Target, a heme-binding protein: MENPEMLVLVQKMYDAIEQLIPVYMEMHADECISHGNLAVCIIDDRGVVHGKMFGTNQARLRQSYKVAWTKASQVWLTGVKTGAYERMVFNKEVDENANGIDAPDLIGWEGGQPLTLKDGTILSVGFSGFRGTTDLEIMVKALAAAEQR

Starting binder, an antibody Fv: VH: QVQLVESGGGVVRPGRSLRLSCAASGFTFSDYDMNWVRQAPGKGLEWVAYISYEGDTQYYRDSVKGRFTISRDDSKNTLYLQMNSLRTEDTAVYYCARVPARDDNVPSYNESLDVWGLGTTVTVSS VL: DIVMTQSPLSLSVTPGEPASISCRSSQSLVNVLGLNDLDWYLQKPGHSPQLLIYLASNRLSGVPDRFSGSGSGTEYTLKISRVEAEDVGVYYCMQSLRRPLTFGQGTKLEIK

Folding the sequences together gives this model.
Amino acid sequence: MENPEMLVLVQKMYDAIEQLIPVYMEMHADECISHGNLAVCIIDDRGVVHGKMFGTNQARLRQSYKVAWTKASQVWLTGVKTGAYERMVFNKEVDENANGIDAPDLIGWEGGQPLTLKDGTILSVGFSGFRGTTDLEIMVKALAAAEQR
Amino acid sequence: QVQLVESGGGVVRPGRSLRLSCAASGFTFSDYDMNWVRQAPGKGLEWVAYISYEGDTQYYRDSVKGRFTISRDDSKNTLYLQMNSLRTEDTAVYYCARVPARDDNVPSYNESLDVWGLGTTVTVSS
Amino acid sequence: DIVMTQSPLSLSVTPGEPASISCRSSQSLVNVLGLNDLDWYLQKPGHSPQLLIYLASNRLSGVPDRFSGSGSGTEYTLKISRVEAEDVGVYYCMQSLRRPLTFGQGTKLEIK
């Protein structure tokens, strides 16, 4: 992984997210939940933290980024989606303290996931502000767009 | 005008099955996570099961896991609880309950139950 | 599982007088945003439960302002400033932080 190449990829992902936001804002529930205020946190394979907030309500964005960071950092520790980790803990497949994650930092809110680049590099990603399914989908689409020629 | 109405309760012997329905009206059902909560005669409230608005995530209390199945049909605005291998300790009034769509400006995991159904009574007795 | 403990379990109040109900959790109910994931419900006689207070202190629309919630962490209180006859029923606290969702035992409020 090259730092300049990672920065270019991440910027392309941000641009793709910005293009996708209006599409999801047409969905009533995602508009109502977010009011257009969204945050992303990406932890790359070298442990560099990348982040961006989208929207105009700074108080809401501060909260959305806390959630995005909590999701991304949990994925960094666990390697699994935040919703899947909650199911594993609930079903006692994993001790809730096994990865050094304590309340209130344990999060089961969907929107945190590992994403694999074409070169095999794994990003730990957290997105917050939409419904959980949308928080996952927007990042998958953003990566796909960013990796296009 | 927001309303939840349960049906399908009755008196059955242990080991039998029942399917509860919860009819939703006055809101966009497909936007909301849903729960079942029960109340044994003279007792307090006990959470039973959860289903996400997508329908792809379910949780069950330990005592019903493997016996009960929560499901939803968004085209019919209906939540279901399939109850198999019923036991006397499953005797209760069963309520469906709605989690609010998080349409404030706070991305929280508040699982409040803002709308409750009328309840349907299940009696399991030999 | 998070255990919710209410006190008192029964309360008899003269109309017009205040009432106070306590709820304690076996662990903190503070979520990642610093909010308290604690609800209060009222079940009137012969009725289904109804939400009164969410996030420890927020009244649901339509709930009279004589109801107030407070507390943080592991200790929470519901207060009714002036009890009215329509307030009779069983009050439950519920934690919404972690599944399984769990309720207190209930506090039965009666009029003297």

The site is largely helical, with adjoining loops. In the starting complex, target Phe90 meets H:Trp47, H:Tyr59, L:Arg99 and L:Pro100, while target Trp109 lies against CDR-H3 and CDR-L1. Target Glu86, Glu96 and Arg131 form salt bridges with the binder. The prefixes H: and L: mark the binder's heavy and light chains, unprefixed residues belong to the target, and numbering is sequential along each chain.

All structures and effects described here are computed, and none rests on a binding measurement. Each variant is compared with the reference, the best design so far, and a mutation is carried forward only if its variant becomes the reference.

## Variant 1: H:Glu54

Serine in place of H:Glu54 shortens a CDR-H2 side chain that rests against Thr133 and hydrogen-bonds to it. In the model, this renders the binder stickier toward the target, and the variant becomes the reference. Serine only grazes Thr133, but H:Asp103 gains a hydrogen bond to His35, and H:Pro107 meets Gln63 and Ser64. The benefit may therefore come indirectly, from better seating of CDR-H3.

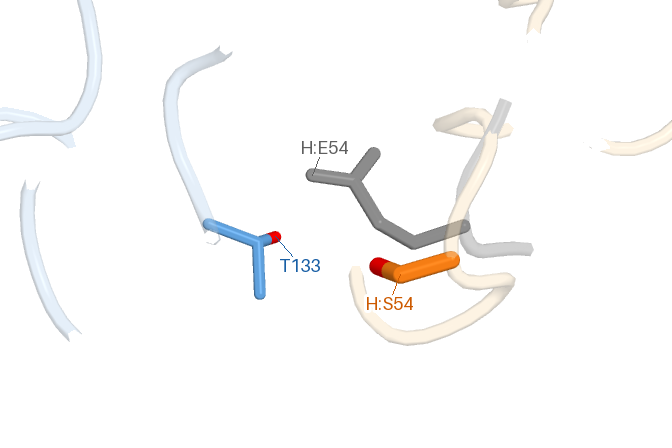
Serine (orange) in place of H:Glu54 (gray), with target Thr133 in blue. Dashes in these pictures mark polar contacts in a single prediction; the discussion ignores those that don't recur across predictions.

## Variant 2: L:Asn31

Tyrosine in place of L:Asn31 enlarges a CDR-L1 residue that brushes Pro104 and Trp109. Carrying it, the binder is impaired in predicted binding relative to the reference. It adopts a different pose, with the tyrosine against Val23, Tyr24 and Met27, which suggests that the original arrangement accommodates the ring poorly.

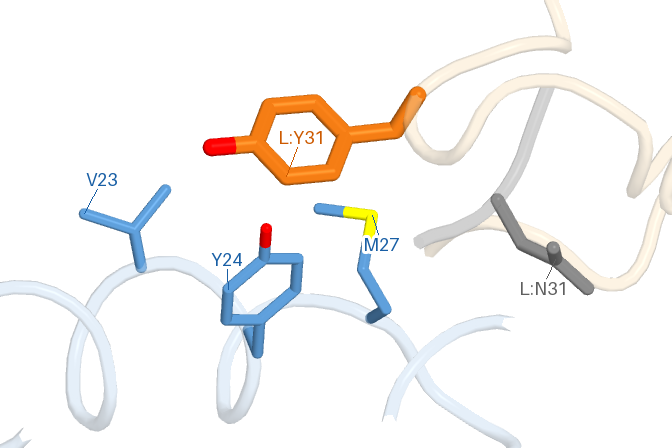
Tyrosine in place of L:Asn31 beside Val23, Tyr24 and Met27, with the old binder overlaid on the new pose.

## Variant 3: L:Leu97

Phenylalanine in place of L:Leu97 alters a CDR-L3 position with no consistent target contact. Where this mutation is made, computed affinity climbs, giving a new reference. The ring reaches Ala103, and this added nonpolar contact probably outweighs the one lost between H:Tyr109 and Ile33.

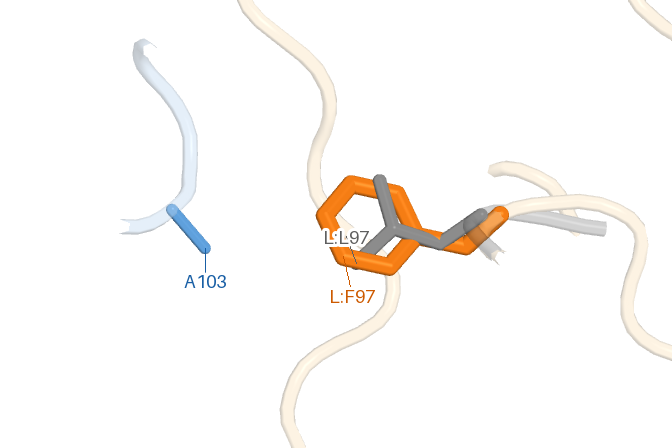
Phenylalanine in place of L:Leu97, with Ala103.

## Variant 4: L:Leu33

Tyrosine in place of L:Leu33 changes a CDR-L1 residue lying against Gln63, Lys66, Val67 and Trp109. With this mutation, the binder is expected to bind far worse. Tyrosine retains only Val67 and Trp109, while H:Asn105 loses His35 and Arg60. The long, flat side chain may fit badly enough to disturb CDR-H3.

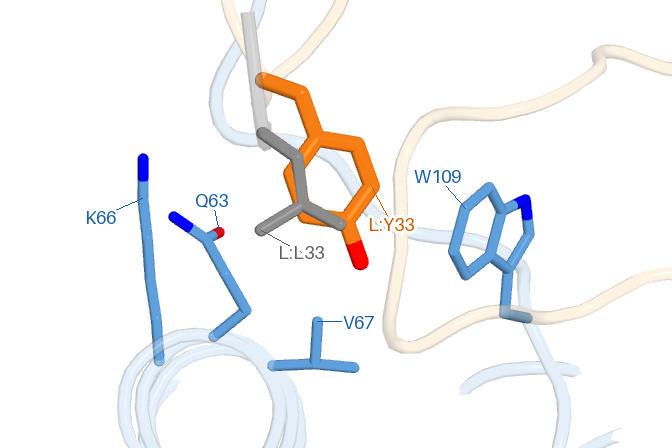
Tyrosine in place of L:Leu33, with Gln63, Lys66, Val67 and Trp109.

## Variant 5: H:Ser108

Lysine in place of H:Ser108 adds length and charge where CDR-H3 touches Trp109. This is predicted to render the binder less sticky. Lysine lies against Arg131 instead, H:Asn105 leaves His35, and H:Pro107 leaves Gln63 and Ser64. The loop may need a small residue here to sit closely.

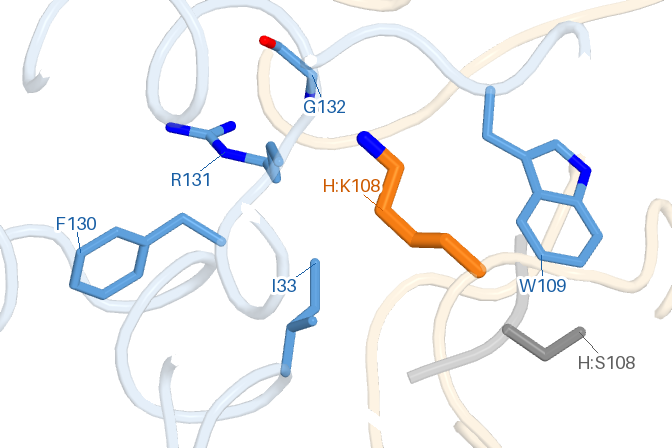
Lysine in place of H:Ser108, with Ile33, Trp109, Phe130, Arg131 and Gly132.

## Variant 6: H:Ala101

Leucine in place of H:Ala101 extends a CDR-H3 side chain that skims Ala29 and Cys32. Carrying it, the binder is improved in modelled binding and becomes the reference. Leucine settles against Ala29 and Ile33, probably burying nonpolar helix surface that alanine cannot cover. H:Asp103 now bonds to His35 through its own backbone.

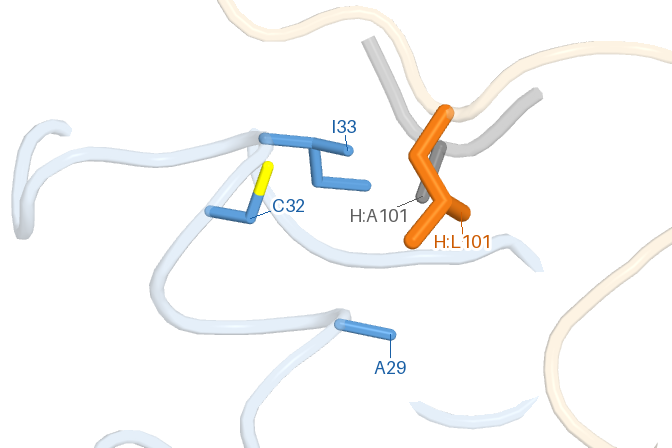
Leucine in place of H:Ala101, with Ala29, Cys32 and Ile33.

## Variant 7: H:Ser108

Leucine in place of H:Ser108 puts a hydrophobic side chain where serine meets Trp109. Predicted affinity slips. Leucine finds no lasting partner, and the hydrogen bonds from H:Asp103 to His35 and from H:Asn105 to Arg60 disappear. Since leucine is uncharged, size seems the likelier problem shared with lysine.

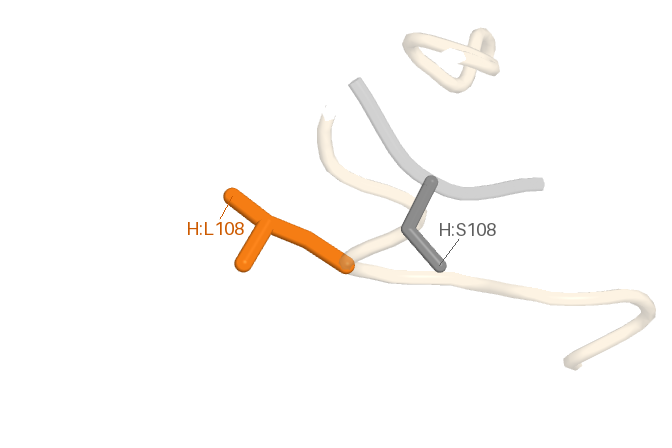
Leucine in place of H:Ser108, with the old binder overlaid on the new pose and no target residue near enough to draw.

## Variant 8: H:Leu101

Tyrosine in place of H:Leu101 brings a ring to the contact with Ala29 and Ile33. With it, the binder is expected to bind about the same, so leucine stays. Tyrosine also reaches Cys32, and H:Tyr59 gains a hydrogen bond to Glu86, but leucine apparently covers the useful surface already.

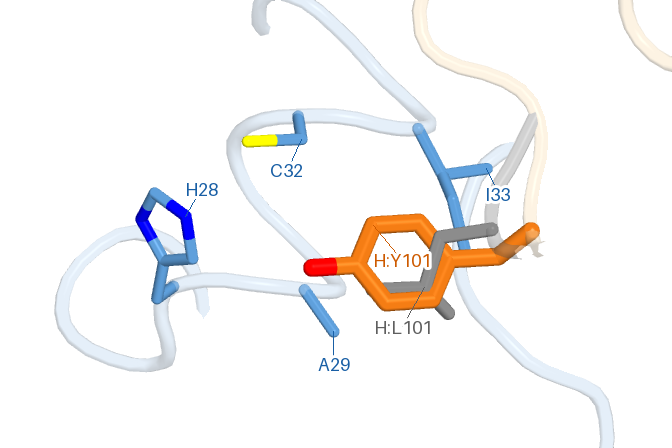
Tyrosine in place of H:Leu101, with His28, Ala29, Cys32 and Ile33.

## Variant 9: H:Tyr59

Histidine in place of H:Tyr59 changes a CDR-H2 residue that contacts Arg87 and Phe90 and hydrogen-bonds to the Arg87 backbone. The mutation leaves the modelled binder less sticky. Histidine still touches Arg87 but loses the bond and Phe90, which also parts from H:Trp47. Looser packing around Phe90 is a likely cause, although hydrogen bonds also rearrange at Thr133 and Thr134.

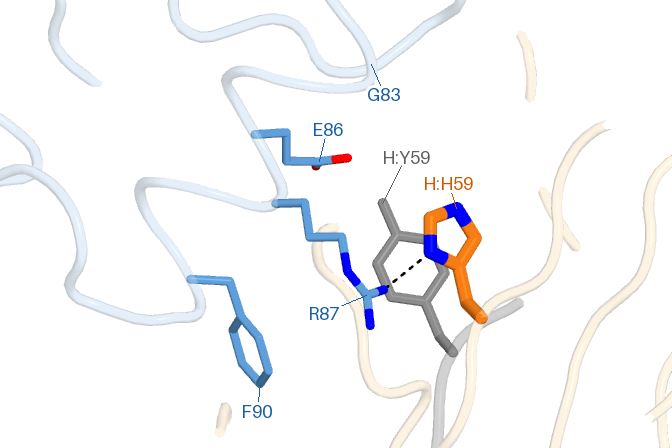
Histidine in place of H:Tyr59, with Gly83, Glu86, Arg87 and Phe90.

## Variant 10: L:Asn31

Phenylalanine in place of L:Asn31 removes an amide that now rests on Trp109. Relative to the reference, predicted binding is greatly impaired. The ring contacts Ile107 and Trp109, but L:Val32 loses its backbone hydrogen bond to Lys66, and H:Asn105 releases Arg60. As with tyrosine, aromatic bulk here seems to displace the wider interface.

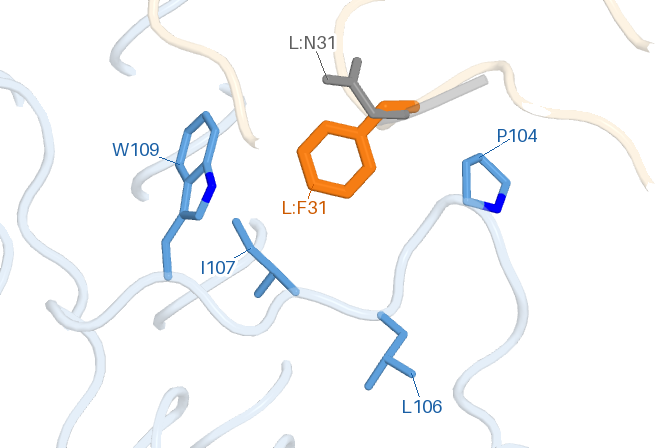
Phenylalanine in place of L:Asn31, with Pro104, Leu106, Ile107 and Trp109.

## Variant 11: H:Ser30

Threonine in place of H:Ser30 adds a methyl group to a CDR-H1 residue that scarcely reaches Arg131. Computed affinity is essentially preserved, and the reference stands. Although H:Tyr59 gains a hydrogen bond to Glu86, threonine remains as peripheral as serine, which may explain the tolerance.

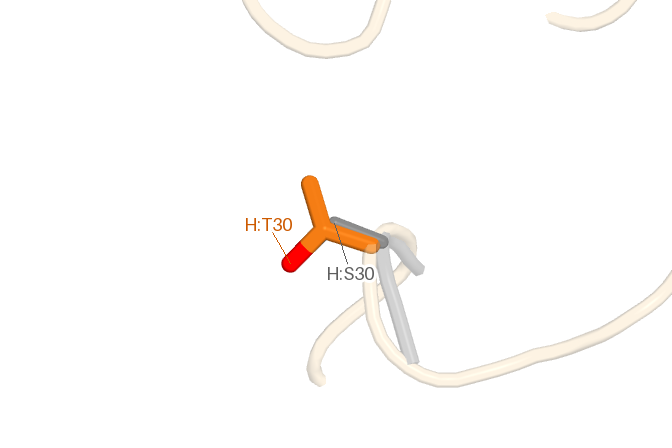
Threonine in place of H:Ser30, with no target residue near enough to draw.

## Variant 12: H:Asp103

Asparagine in place of H:Asp103 neutralizes a CDR-H3 residue whose backbone hydrogen-bonds to His35. With this mutation, the binder is predicted to bind much as before, and aspartate is retained. Asparagine only brushes Cys32 and His35, while H:Asp62 gains a salt bridge with Lys92, possibly offsetting the lost bond.

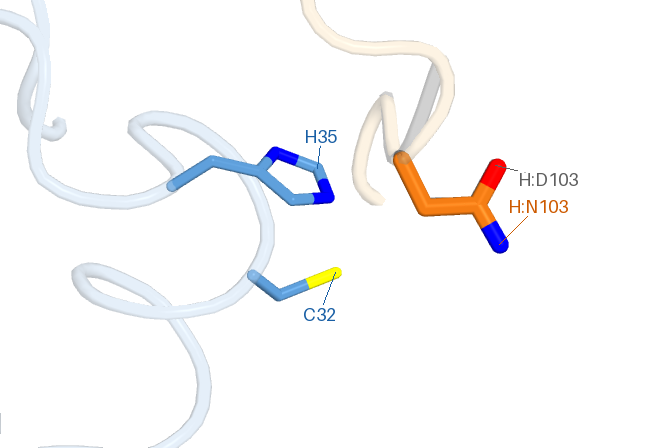
Asparagine in place of H:Asp103, with Cys32 and His35.

## Variant 13: H:Ser108

Isoleucine in place of H:Ser108 introduces a branch next to the backbone at the Trp109 contact. This renders the binder less sticky in the prediction. Isoleucine makes no stable target contact, H:Asp103 loses its bond to His35, H:Pro107 leaves Ser64, and L:Asn31 leaves Trp109. L:Phe97 gains Pro104, but the losses again suggest that bulk unsettles CDR-H3.

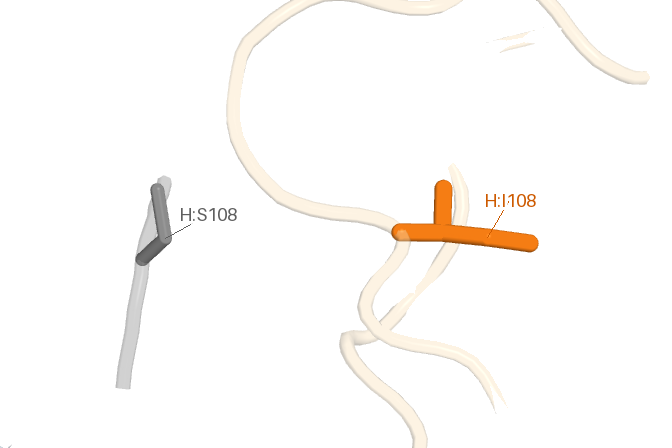
Isoleucine in place of H:Ser108, with the old binder overlaid on the new pose and no target residue near enough to draw.

## Variant 14: L:Val30

Methionine in place of L:Val30 lengthens a CDR-L1 residue that grazes Pro104. Carrying it, the binder is about unchanged in predicted binding, so valine stays. Methionine makes the same marginal contact, suggesting that its extra length goes unused.

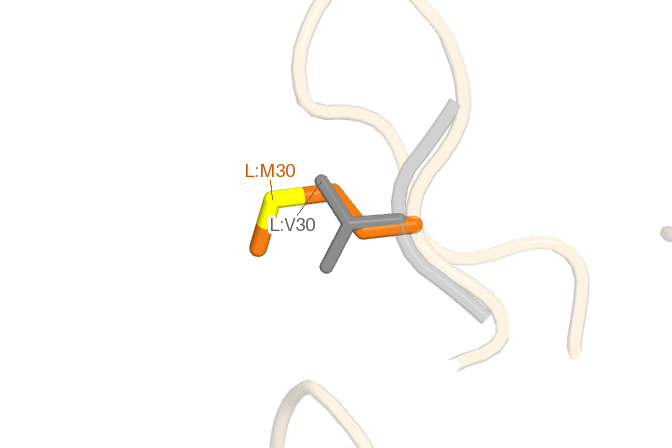
Methionine in place of L:Val30, with no target residue near enough to draw.

## Variant 15: H:Tyr59

Lysine in place of H:Tyr59 exchanges the ring that meets Arg87 and Phe90 for a flexible, charged chain. Modelled affinity falls steeply. Lysine touches Arg87 without the hydrogen bond, and Phe90 loses this position, H:Trp47 and L:Arg99 as partners. Together with the histidine result, this suggests that tyrosine organizes the packing around Phe90.

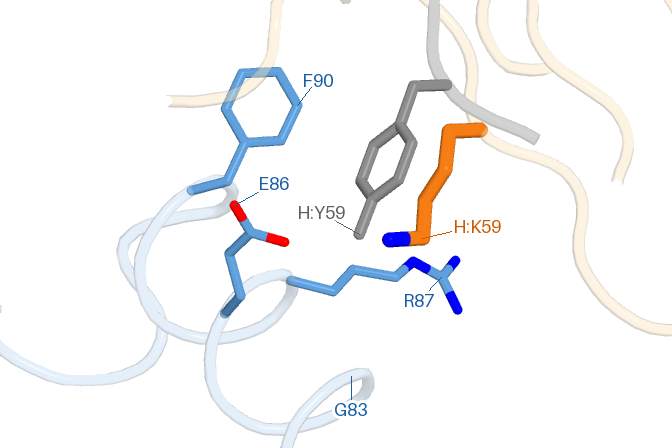
Lysine in place of H:Tyr59, with Gly83, Glu86, Arg87 and Phe90.

## Variant 16: H:Val99

Alanine in place of H:Val99 trims a residue at the base of CDR-H3 that has no persistent target contact. With it, the binder is expected to bind far worse. Alanine likewise stays off the target, yet H:Leu101 leaves Ala29, and H:Asp103 and H:Asn105 lose their contacts with His35. New salt bridges, from H:Asp103 to Arg60 and H:Asp104 to Lys71, do not compensate. Valine probably supports the loop's shape from within.

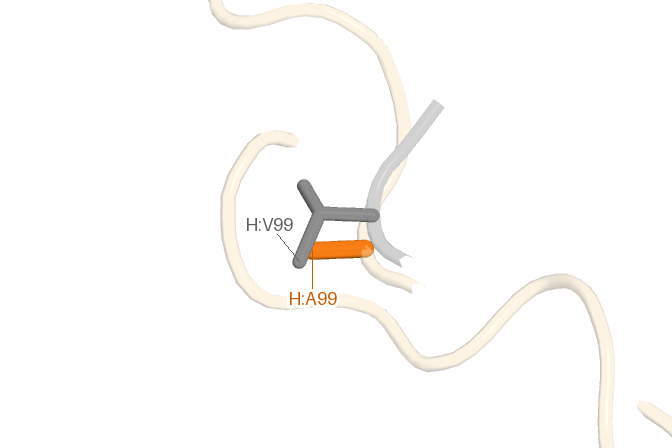
Alanine in place of H:Val99, with no target residue near enough to draw.

## Variant 17: H:Ser108

Lysine in place of H:Ser108, which still contacts Trp109, is now tested on the reference containing H:Leu101. It makes the computed binder less sticky. Lysine only skims Trp109, H:Leu101 loses Ile33, and H:Asp103 and H:Asn105 lose their contacts with His35. The apparent preference for a small residue holds in both backgrounds.

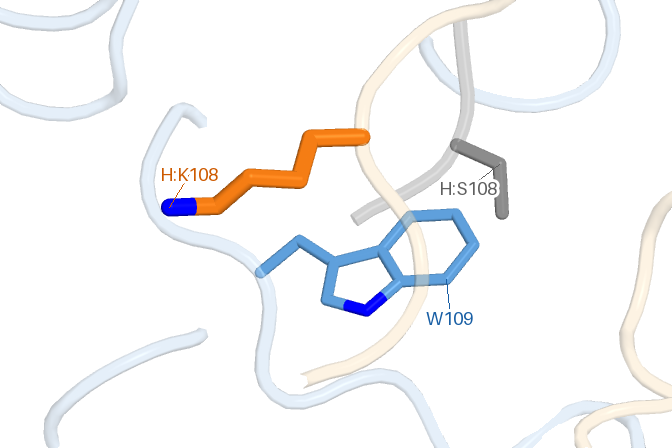
Lysine in place of H:Ser108, with Trp109.

## The final design and the target's preferences

The best design is variant 6, with serine in place of H:Glu54, phenylalanine in place of L:Leu97 and leucine in place of H:Ala101. It is predicted to bind far better than the start, and its interface is modelled with confidence.

Final binder: VH: QVQLVESGGGVVRPGRSLRLSCAASGFTFSDYDMNWVRQAPGKGLEWVAYISYSGDTQYYRDSVKGRFTISRDDSKNTLYLQMNSLRTEDTAVYYCARVPLRDDNVPSYNESLDVWGLGTTVTVSS VL: DIVMTQSPLSLSVTPGEPASISCRSSQSLVNVLGLNDLDWYLQKPGHSPQLLIYLASNRLSGVPDRFSGSGSGTEYTLKISRVEAEDVGVYYCMQSFRRPLTFGQGTKLEIK

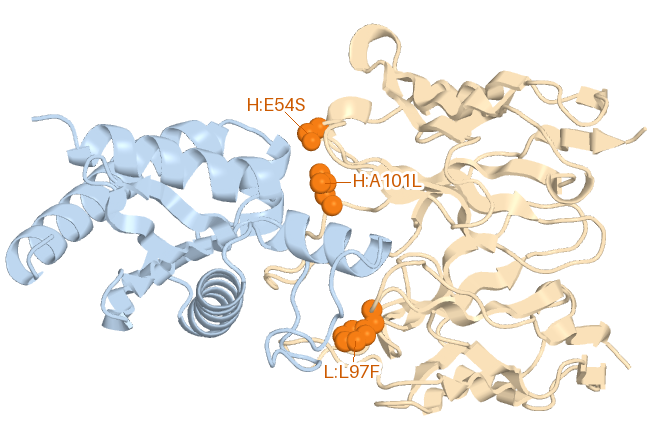
The whole final complex, with the target pale blue, the binder pale orange and the side chains that differ from the start as orange spheres.

The predictions favor close packing around two target aromatics. Phe90 is held by H:Trp47, L:Arg99, L:Pro100 and H:Tyr59, where tyrosine outperforms histidine and lysine. Trp109 is held by L:Val32, H:Tyr109 and the compact, polar L:Asn31 and H:Ser108, with the aliphatic L:Leu33 on the neighbouring helix. Polar links complete the interface, including H:Asp31 to Arg131, H:Tyr53 to Thr133, H:Asn105 to Arg60 and L:Arg99 to Glu86.

Added bulk is favored where it reaches uncovered nonpolar surface: leucine or tyrosine at H:101 against Ala29 and Ile33, and phenylalanine at L:97 against Ala103. At H:54, the smaller serine is preferred to glutamate, while H:30, H:103 and L:30 tolerate the mutations tried. The predictions argue against aromatic rings at L:31, tyrosine at L:33, large side chains at H:108 and alanine at H:99, all of which shift the pose or cost contacts elsewhere, most often along CDR-H3.